# Reading a nanobody interface with a CdiI immunity protein

The starting design is a nanobody (VHH) that rests against a helical surface, a strand and a loop of its target, a CdiI immunity protein domain-containing protein.

Target sequence: MFIVYLWDKVVGESITALEDFPGNESFLIRDDRCRYPLLSELSNCDMEIFSDEQLGELREEISNLMRYELSGQDVQDYLLSVIALIDQADSDSKSILFSPF

Starting binder: DVQLVESGGGLVQPGGSLRLSCAASGRTSRTLMMGWFRQAPGKEREFVVAIKIRSSTPDAVSLEGRFTISRDNAKNTVYLQINSLRPEDTAVYYCASAPILLRSGYTTPEFYNYWGQGTLVTVSS

Predicted starting complex, target first:
């Protein structure tokens, strides 16, 4: 399970985290590097941090997941939360951290 | 977008009770959390209570036990019940909604995207 954090890189701490969604690695990890250059970097072995201009790209990749790849209200609500957290990170000049731990 | 309309504010005596309502309309499919904040004169906006809207398990988080939130999803409405009212509860009470489900920390106003106009609650002897 990925835990998705609003992350402050300067102090090295999480500000907040999204609600747990068990099994989210099954739809967050993408293997299509052409369509999903950022989400394809996710793995069960490492944390990934996205910042700055990557936030706009990540937002678009999450939106494309919602539109083209996935259905189900619970998954859609979770991905909506991911988008909202990305928007907050962009507004506050913070980062998004995906942690498999 | 989402429009929020609060009602039920007014003048009450200490020890009394009050029920506030917040009706949501518009693009409510993106509303995942609704909550209540309050702002007393000269103070910052303070978290009171919040609830998940579409969860099958309605989880609520509250500042203290005198504040109870409930929801009526058929009406897109949440209610704040305030019991044992005290003069320090005097404030403008704001309804807010957010398109985000957090592990914790629903107390931060910046995670809420839409706000009502507020309803005044005055507690006086």

All structures and outcomes here are computed rather than measured. Numbering is sequential along each chain and follows no antibody scheme.

In CDR1, binder R30 and L32 lie against target L80, with L32 also meeting D77. In CDR2, K52 and R54 form salt bridges to target E19 and D77, respectively. In CDR3, I100 nestles among target L18, S81, A84 and L85, while L101 and R103 hydrogen-bond backbone to backbone with target E19 and A17. R103 also contacts target I3 and pairs with D20. Binder S104 and F111 both meet target T16.

## Step 1

Is the variant with L102->M and R103->V, both in CDR3, predicted to improve on the starting design? No, it is a large step backward.

No reliable bound arrangement emerges. Binder L102 only grazed the target, whereas R103 supplied packing and a salt bridge to target D20. Losing that long, charged side chain is a plausible cause, though the changes are not separated.

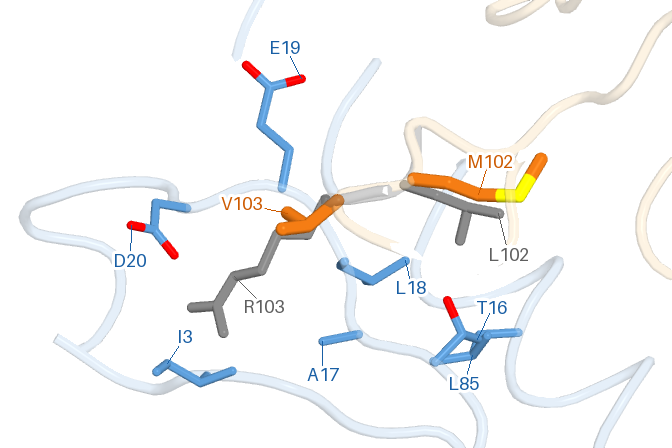
R103->V and L102->M near target I3, A17 and D20, with old side chains gray, new ones orange and target residues blue. In every panel, a dashed line is a polar contact in that particular model; a bond that most other predictions lack is treated as absent in the text.

## Step 2

Is predicted binding enhanced by P99->R and I100->A in CDR3? Yes, it is enhanced, and this variant becomes the running best.

Binder R99, like the proline, only skims the target helix. The smaller A100 keeps target S81 but gives up L18, A84 and L85. Elsewhere, binder R30 leaves target L80 to pair with D87, binder R54 settles against L80, and K52 loses its salt bridge. The pair may let the loops seat differently, but neither change can take the credit alone.

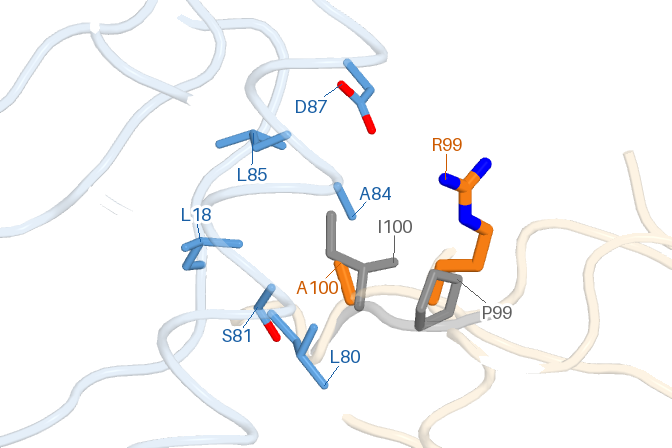
I100->A and P99->R beside target L18, L80, S81, A84 and L85.

## Step 3

Do L32->F in CDR1 and R54->P in CDR2 make this a weaker binder in the model? Yes, much weaker.

Binder F32 keeps the leucine's contacts with target D77 and L80. P54 loses both the salt bridge to D77 and the contact with L80. Proline has no charge and constrains the backbone, so it is the likelier cause.

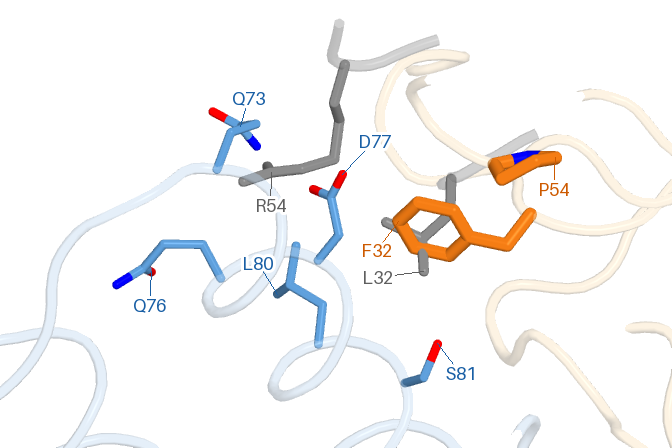
L32->F and R54->P with target Q73, D77 and L80.

## Step 4

Are K52->R and I53->V in CDR2 expected to improve on the running best? No, the result is roughly equal, and neither is carried forward.

Binder R52 gains a salt bridge to target D77, while position 53 makes no lasting contact with either side chain. An added charge pair need not help, perhaps because it must displace water to form.

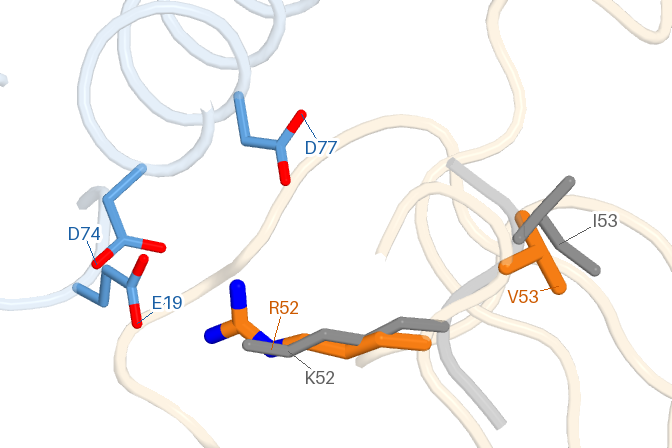
K52->R and I53->V with target E19, D74 and D77.

## Step 5

Is modelled binding enhanced by K52->R in CDR2 with Y106->P in CDR3? No, it is greatly diminished.

Neither original residue holds the target steadily, so lost contacts do not explain why the variant cannot be placed with confidence. Since K52->R is tolerated in step 4, suspicion falls on the proline, which may distort CDR3.

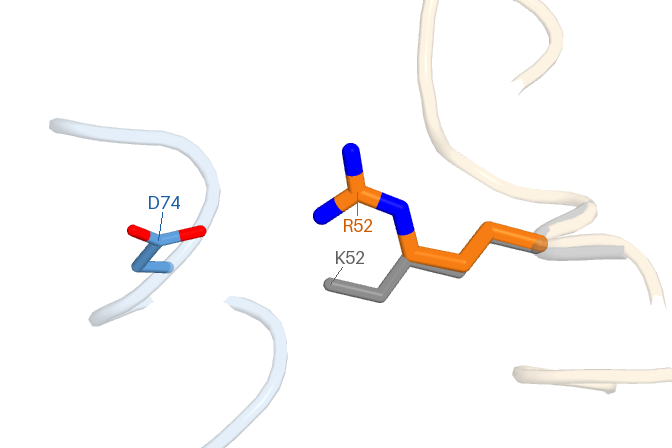
K52->R near target D74, with the variant laid onto the earlier design's pose.

## Step 6

Do L32->D in CDR1 and R103->K in CDR3 weaken predicted binding? Yes, severely.

The binder shifts. Its D32 loses the packing on target L80 and brings a negative charge near D77, which may repel it. K103 keeps the backbone bond to target A17 and the salt bridge to D20, but trades I3 for L18 and E19. Keeping that positive charge is not enough in this combination.

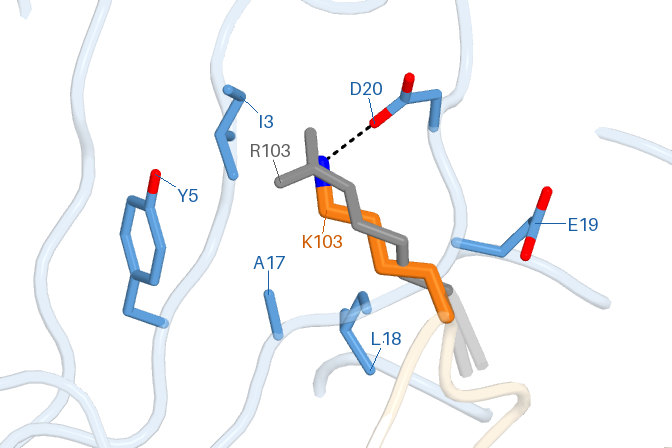
R103->K among target I3, A17, L18, E19 and D20.

## Step 7

Is the CDR3 variant with R99->E and R103->A a predicted improvement? No, it falls far behind the running best.

The pose moves again. Binder A103 retains the backbone bond to target A17 but loses the packing and salt bridge. E99 still only skims the helix, now with reversed charge. The backbone bond apparently cannot make up for these side-chain changes.

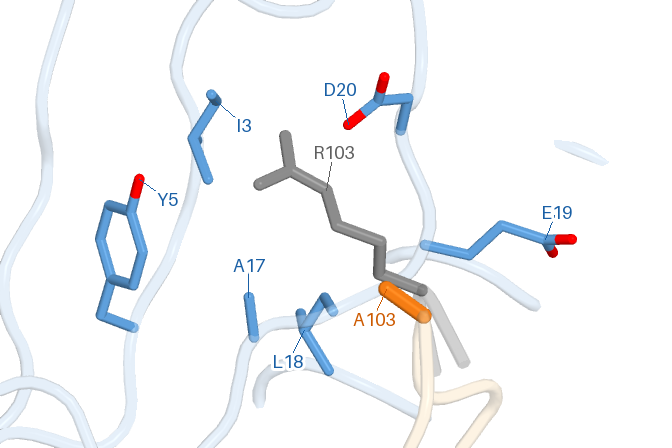
R103->A with target I3, Y5, A17 and D20.

## Step 8

Is computed binding enhanced by L101->N and R103->L in CDR3? No, it is sharply diminished.

The model finds no convincing placement. Binder L101 had rested on target E19, and asparagine offers less nonpolar surface, while leucine at 103 cannot pair with target D20. Either loss could loosen the hold on this target loop.

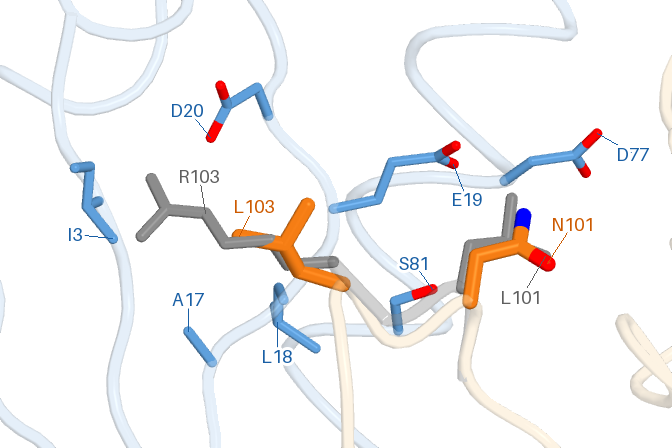
R103->L and L101->N near target A17, E19, D20 and S81.

## Step 9

Are R99->T and L101->N in CDR3 expected to make a weaker binder? Yes, a far weaker one.

Placement is uncertain even with binder R103 intact. R99 made only glancing contact, whereas L101 hydrogen-bonded to target E19 and S81. Asparagine at 101 now appears in two poor variants, suggesting that a small polar side chain fits badly there.

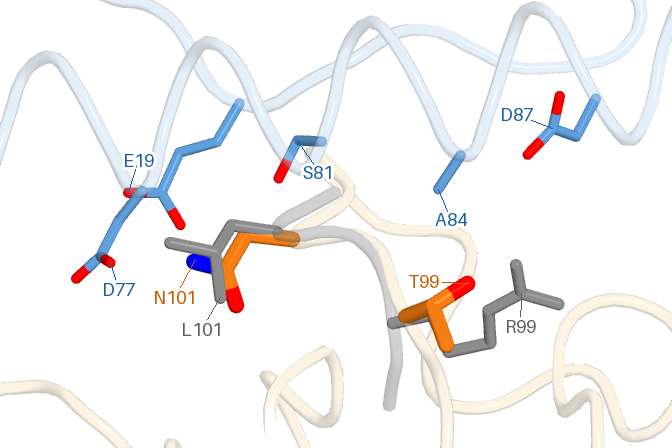
L101->N and R99->T with target E19, S81, A84 and D87.

## Step 10

Would L101->Y and L102->I in CDR3 be predicted to improve on the running best? No, they are a step backward.

Binder Y101 preserves the leucine's contacts with target E19 and S81, and I102 gains packing on T16. Binder K52 regains its salt bridge, while R54 moves its packing from target L80 to D77. These contacts do not clearly explain the decline.

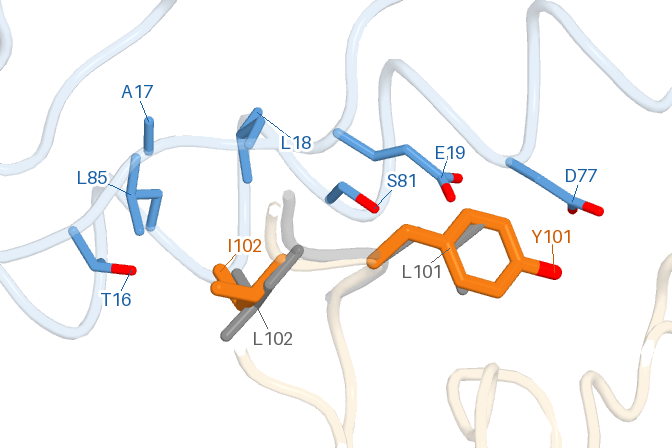
L101->Y and L102->I beside target T16, L18, E19 and S81.

## Step 11

Is predicted binding enhanced by R30->N in CDR1 and I53->V in CDR2? Yes, and both join the changes from step 2 in a new running best.

Binder R30 had paired with target D87 while sitting near the like-charged R59. The neutral N30 just brushes target L80. Binder R99 now lies against target A84 and forms a salt bridge with D87, though it too is near R59. Removing one arginine may relieve crowding of positive charge, but a contribution from V53, which has no stable contact, cannot be excluded.

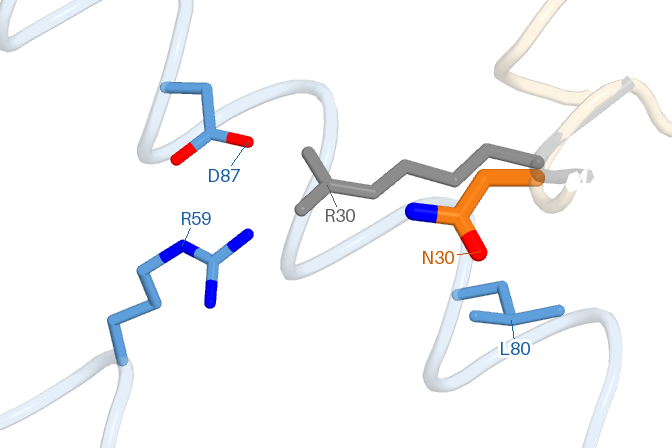
R30->N with target R59, L80 and D87.

## Step 12

Do S29->D in CDR1 and K52->R in CDR2 weaken modelled binding? No, it is essentially unchanged, and the running best stands.

Binder position 29 has no lasting contact before or after. R52 forms a salt bridge, this time with target E19, and again the variant shows no net gain.

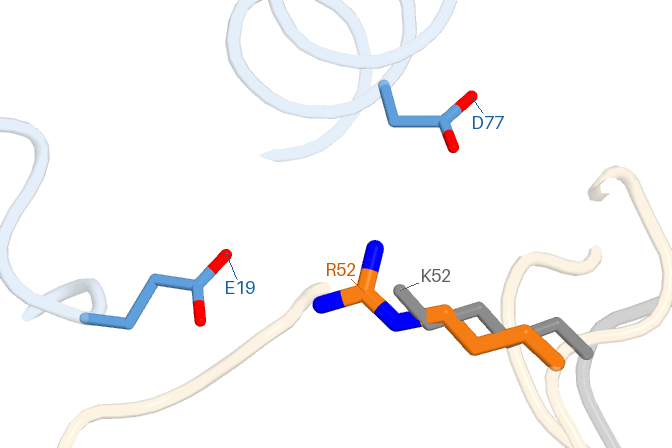
K52->R near target E19 and D77.

## Step 13

Is the variant with R54->Q in CDR2 and R99->T in CDR3 a predicted improvement? No, it is a major setback.

The salt bridges to target D77 and D87 both disappear, and the neutral replacements only graze the helix. Binder L32 also loses its packing on target D77. This acidic surface seems to favor long, positive side chains, although the two losses cannot be weighed separately.

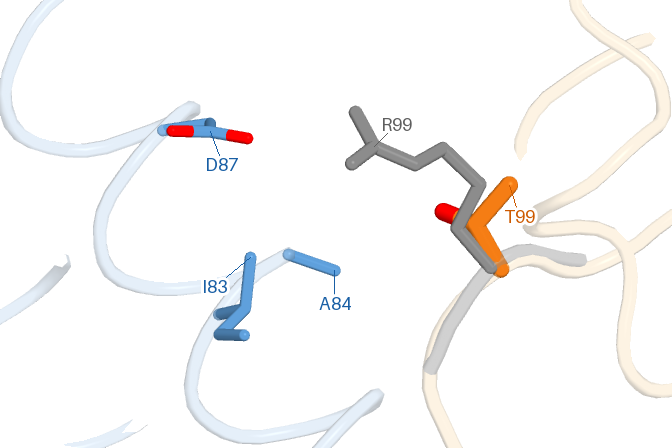
R99->T beside target I83, A84 and D87.

## Step 14

Is binding expected to be enhanced by L102->F and R103->Y in CDR3? No, it is greatly diminished.

No dependable pose results. Tyrosine cannot replace the charge that binder R103 offered target D20, and phenylalanine adds bulk where L102 touched only lightly. Two rings may be hard to accommodate along the target strand.

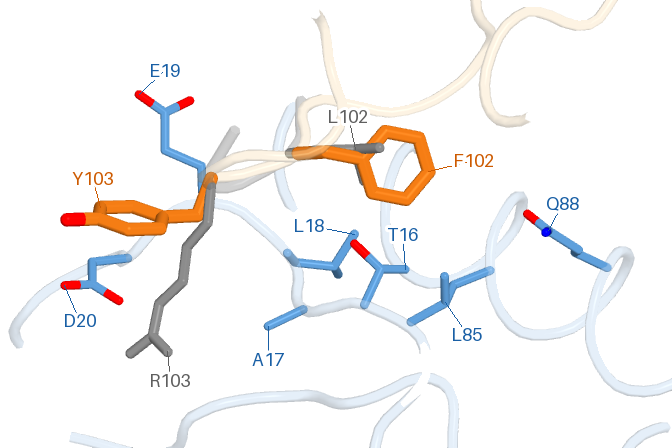
R103->Y and L102->F with target T16, A17, D20 and L85.

## Step 15

Do R99->N and L101->H in CDR3 make this a weaker binder in the prediction? Yes, weaker.

Binder H101 keeps the contacts with target E19 and S81, but N99 gives up the packing on A84 and the salt bridge to D87. That loss may outweigh gains elsewhere, including a restored bridge from binder K52 to target E19.

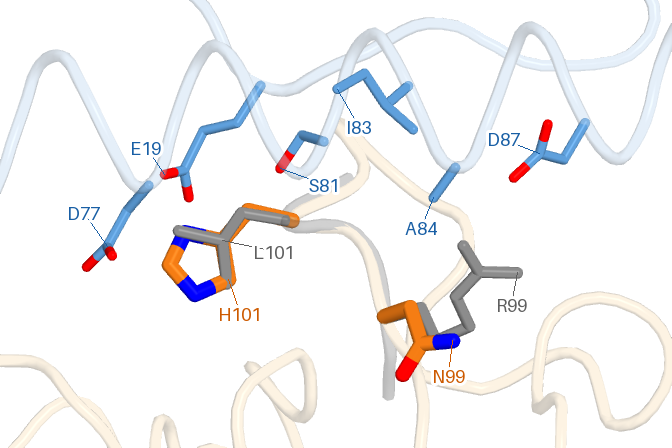
L101->H and R99->N near target E19, S81, A84 and D87.

## Step 16

Are Y106->P and T108->S in CDR3 predicted to improve on the running best? No, they are a long step backward.

Neither binder position had a steady target contact, yet the bound arrangement becomes uncertain. The same proline appears in step 5 with the same result, strengthening the inference that it disturbs the loop's shape.

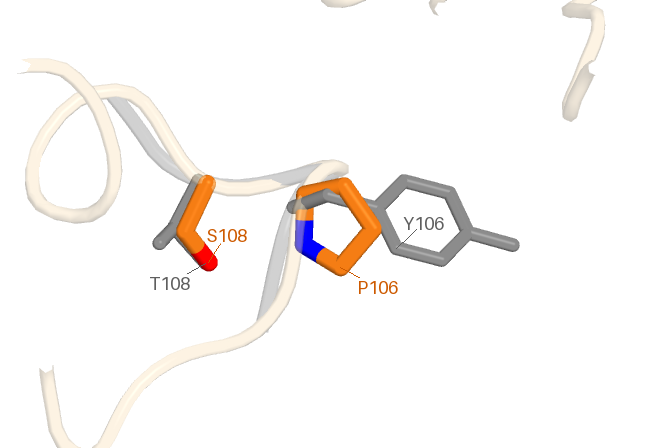
Y106->P and T108->S laid onto the earlier design's pose, with no target residue close enough to draw.

## Step 17

Is computed binding enhanced by R54->Y in CDR2 and L101->I in CDR3? No, it drops steeply.

The variant cannot be placed reliably. Tyrosine removes the charge that paired with target D77. Isoleucine branches close to the backbone and might disturb the hydrogen bonds that binder L101 made to target E19 and S81.

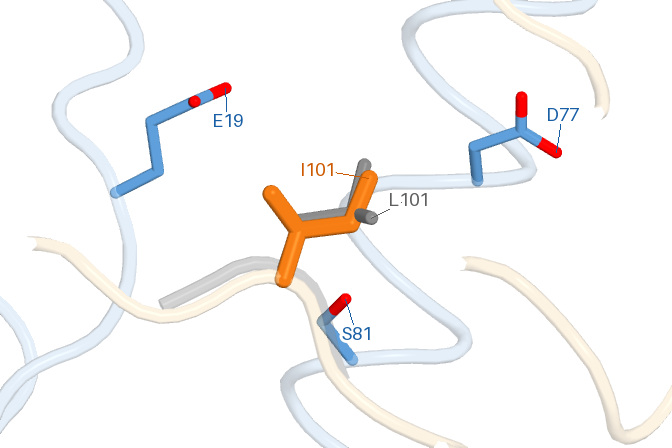
L101->I with target E19, D77 and S81.

## Step 18

Do L102->Q and R103->H in CDR3 weaken predicted binding? Yes, by a wide margin.

Again there is no trustworthy pose. Histidine is shorter than arginine and usually neutral, so it probably serves target D20 poorly. Glutamine also makes the lightly touching binder position 102 polar, at an unknown cost.

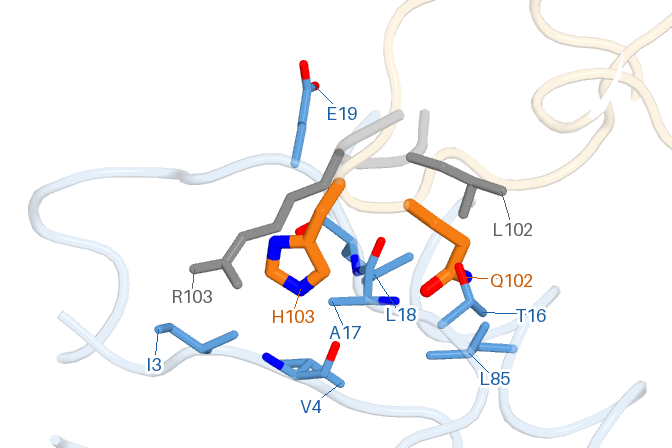
R103->H and L102->Q laid onto the earlier design's pose, near target I3, T16, A17 and L18.

## Step 19

Is the CDR3 variant with A100->H and R103->D expected to be an improvement? No, it is far worse.

The model settles on no clear placement. Aspartate would bring a negative charge toward target D20, and histidine may crowd the spot where binder A100 meets target S81. Either could account for the result.

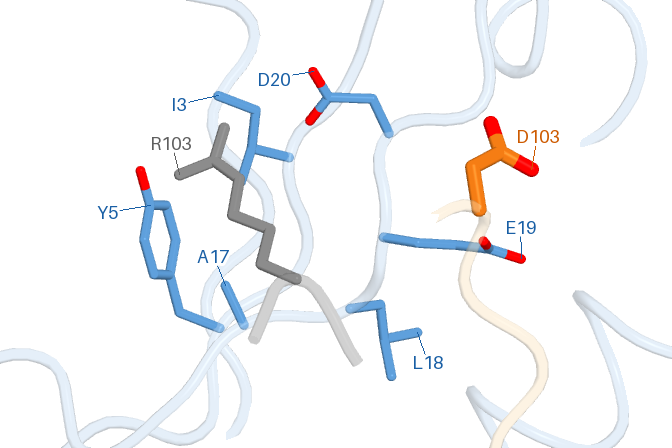
R103->D laid onto the earlier design's pose, near target I3, A17, E19 and D20.

## The resulting design and what the target favors

The overall best is the design from step 11, carrying R30->N, I53->V, P99->R and I100->A. Its predicted binding is far better than that of the starting design, and its modelled interface is moderately confident.

Final binder: DVQLVESGGGLVQPGGSLRLSCAASGRTSNTLMMGWFRQAPGKEREFVVAIKVRSSTPDAVSLEGRFTISRDNAKNTVYLQINSLRPEDTAVYYCASARALLRSGYTTPEFYNYWGQGTLVTVSS

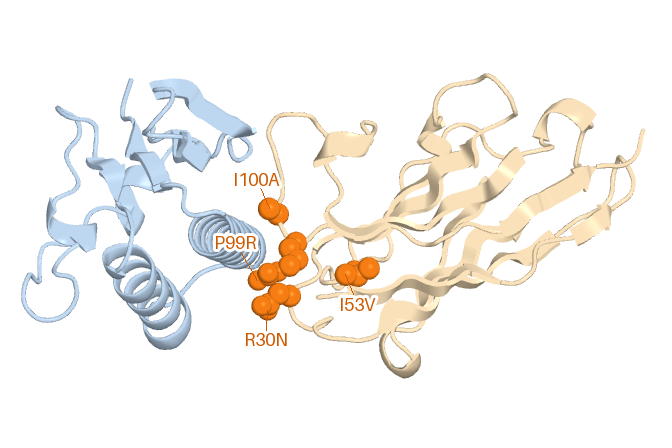
The whole final complex, with the target pale blue, the binder pale orange and side chains that differ from the start as orange spheres.

The predictions favor arginines at binder positions 54, 99 and 103, paired with target D77, D87 and D20 and resting on nearby nonpolar residues. Every variant that replaces R103 fares far worse, even with lysine, although each carries a second change.

Around these charges, the predictions favor leucine at binder position 32 against target D77 and L80, a small alanine at 100 alongside R99, and leucine at 101, where the backbone bonds to target E19 and S81. A neutral residue at binder position 30, tested together with V53, appears preferable to another arginine near target R59.

They show no clear reward for an extra salt bridge from binder position 52. With the caution that all changes come in pairs, they argue against proline at 54 or 106, acidic side chains facing target D77 or D20, and replacements in the binder's 101 to 103 stretch that runs along the target's strand and loop.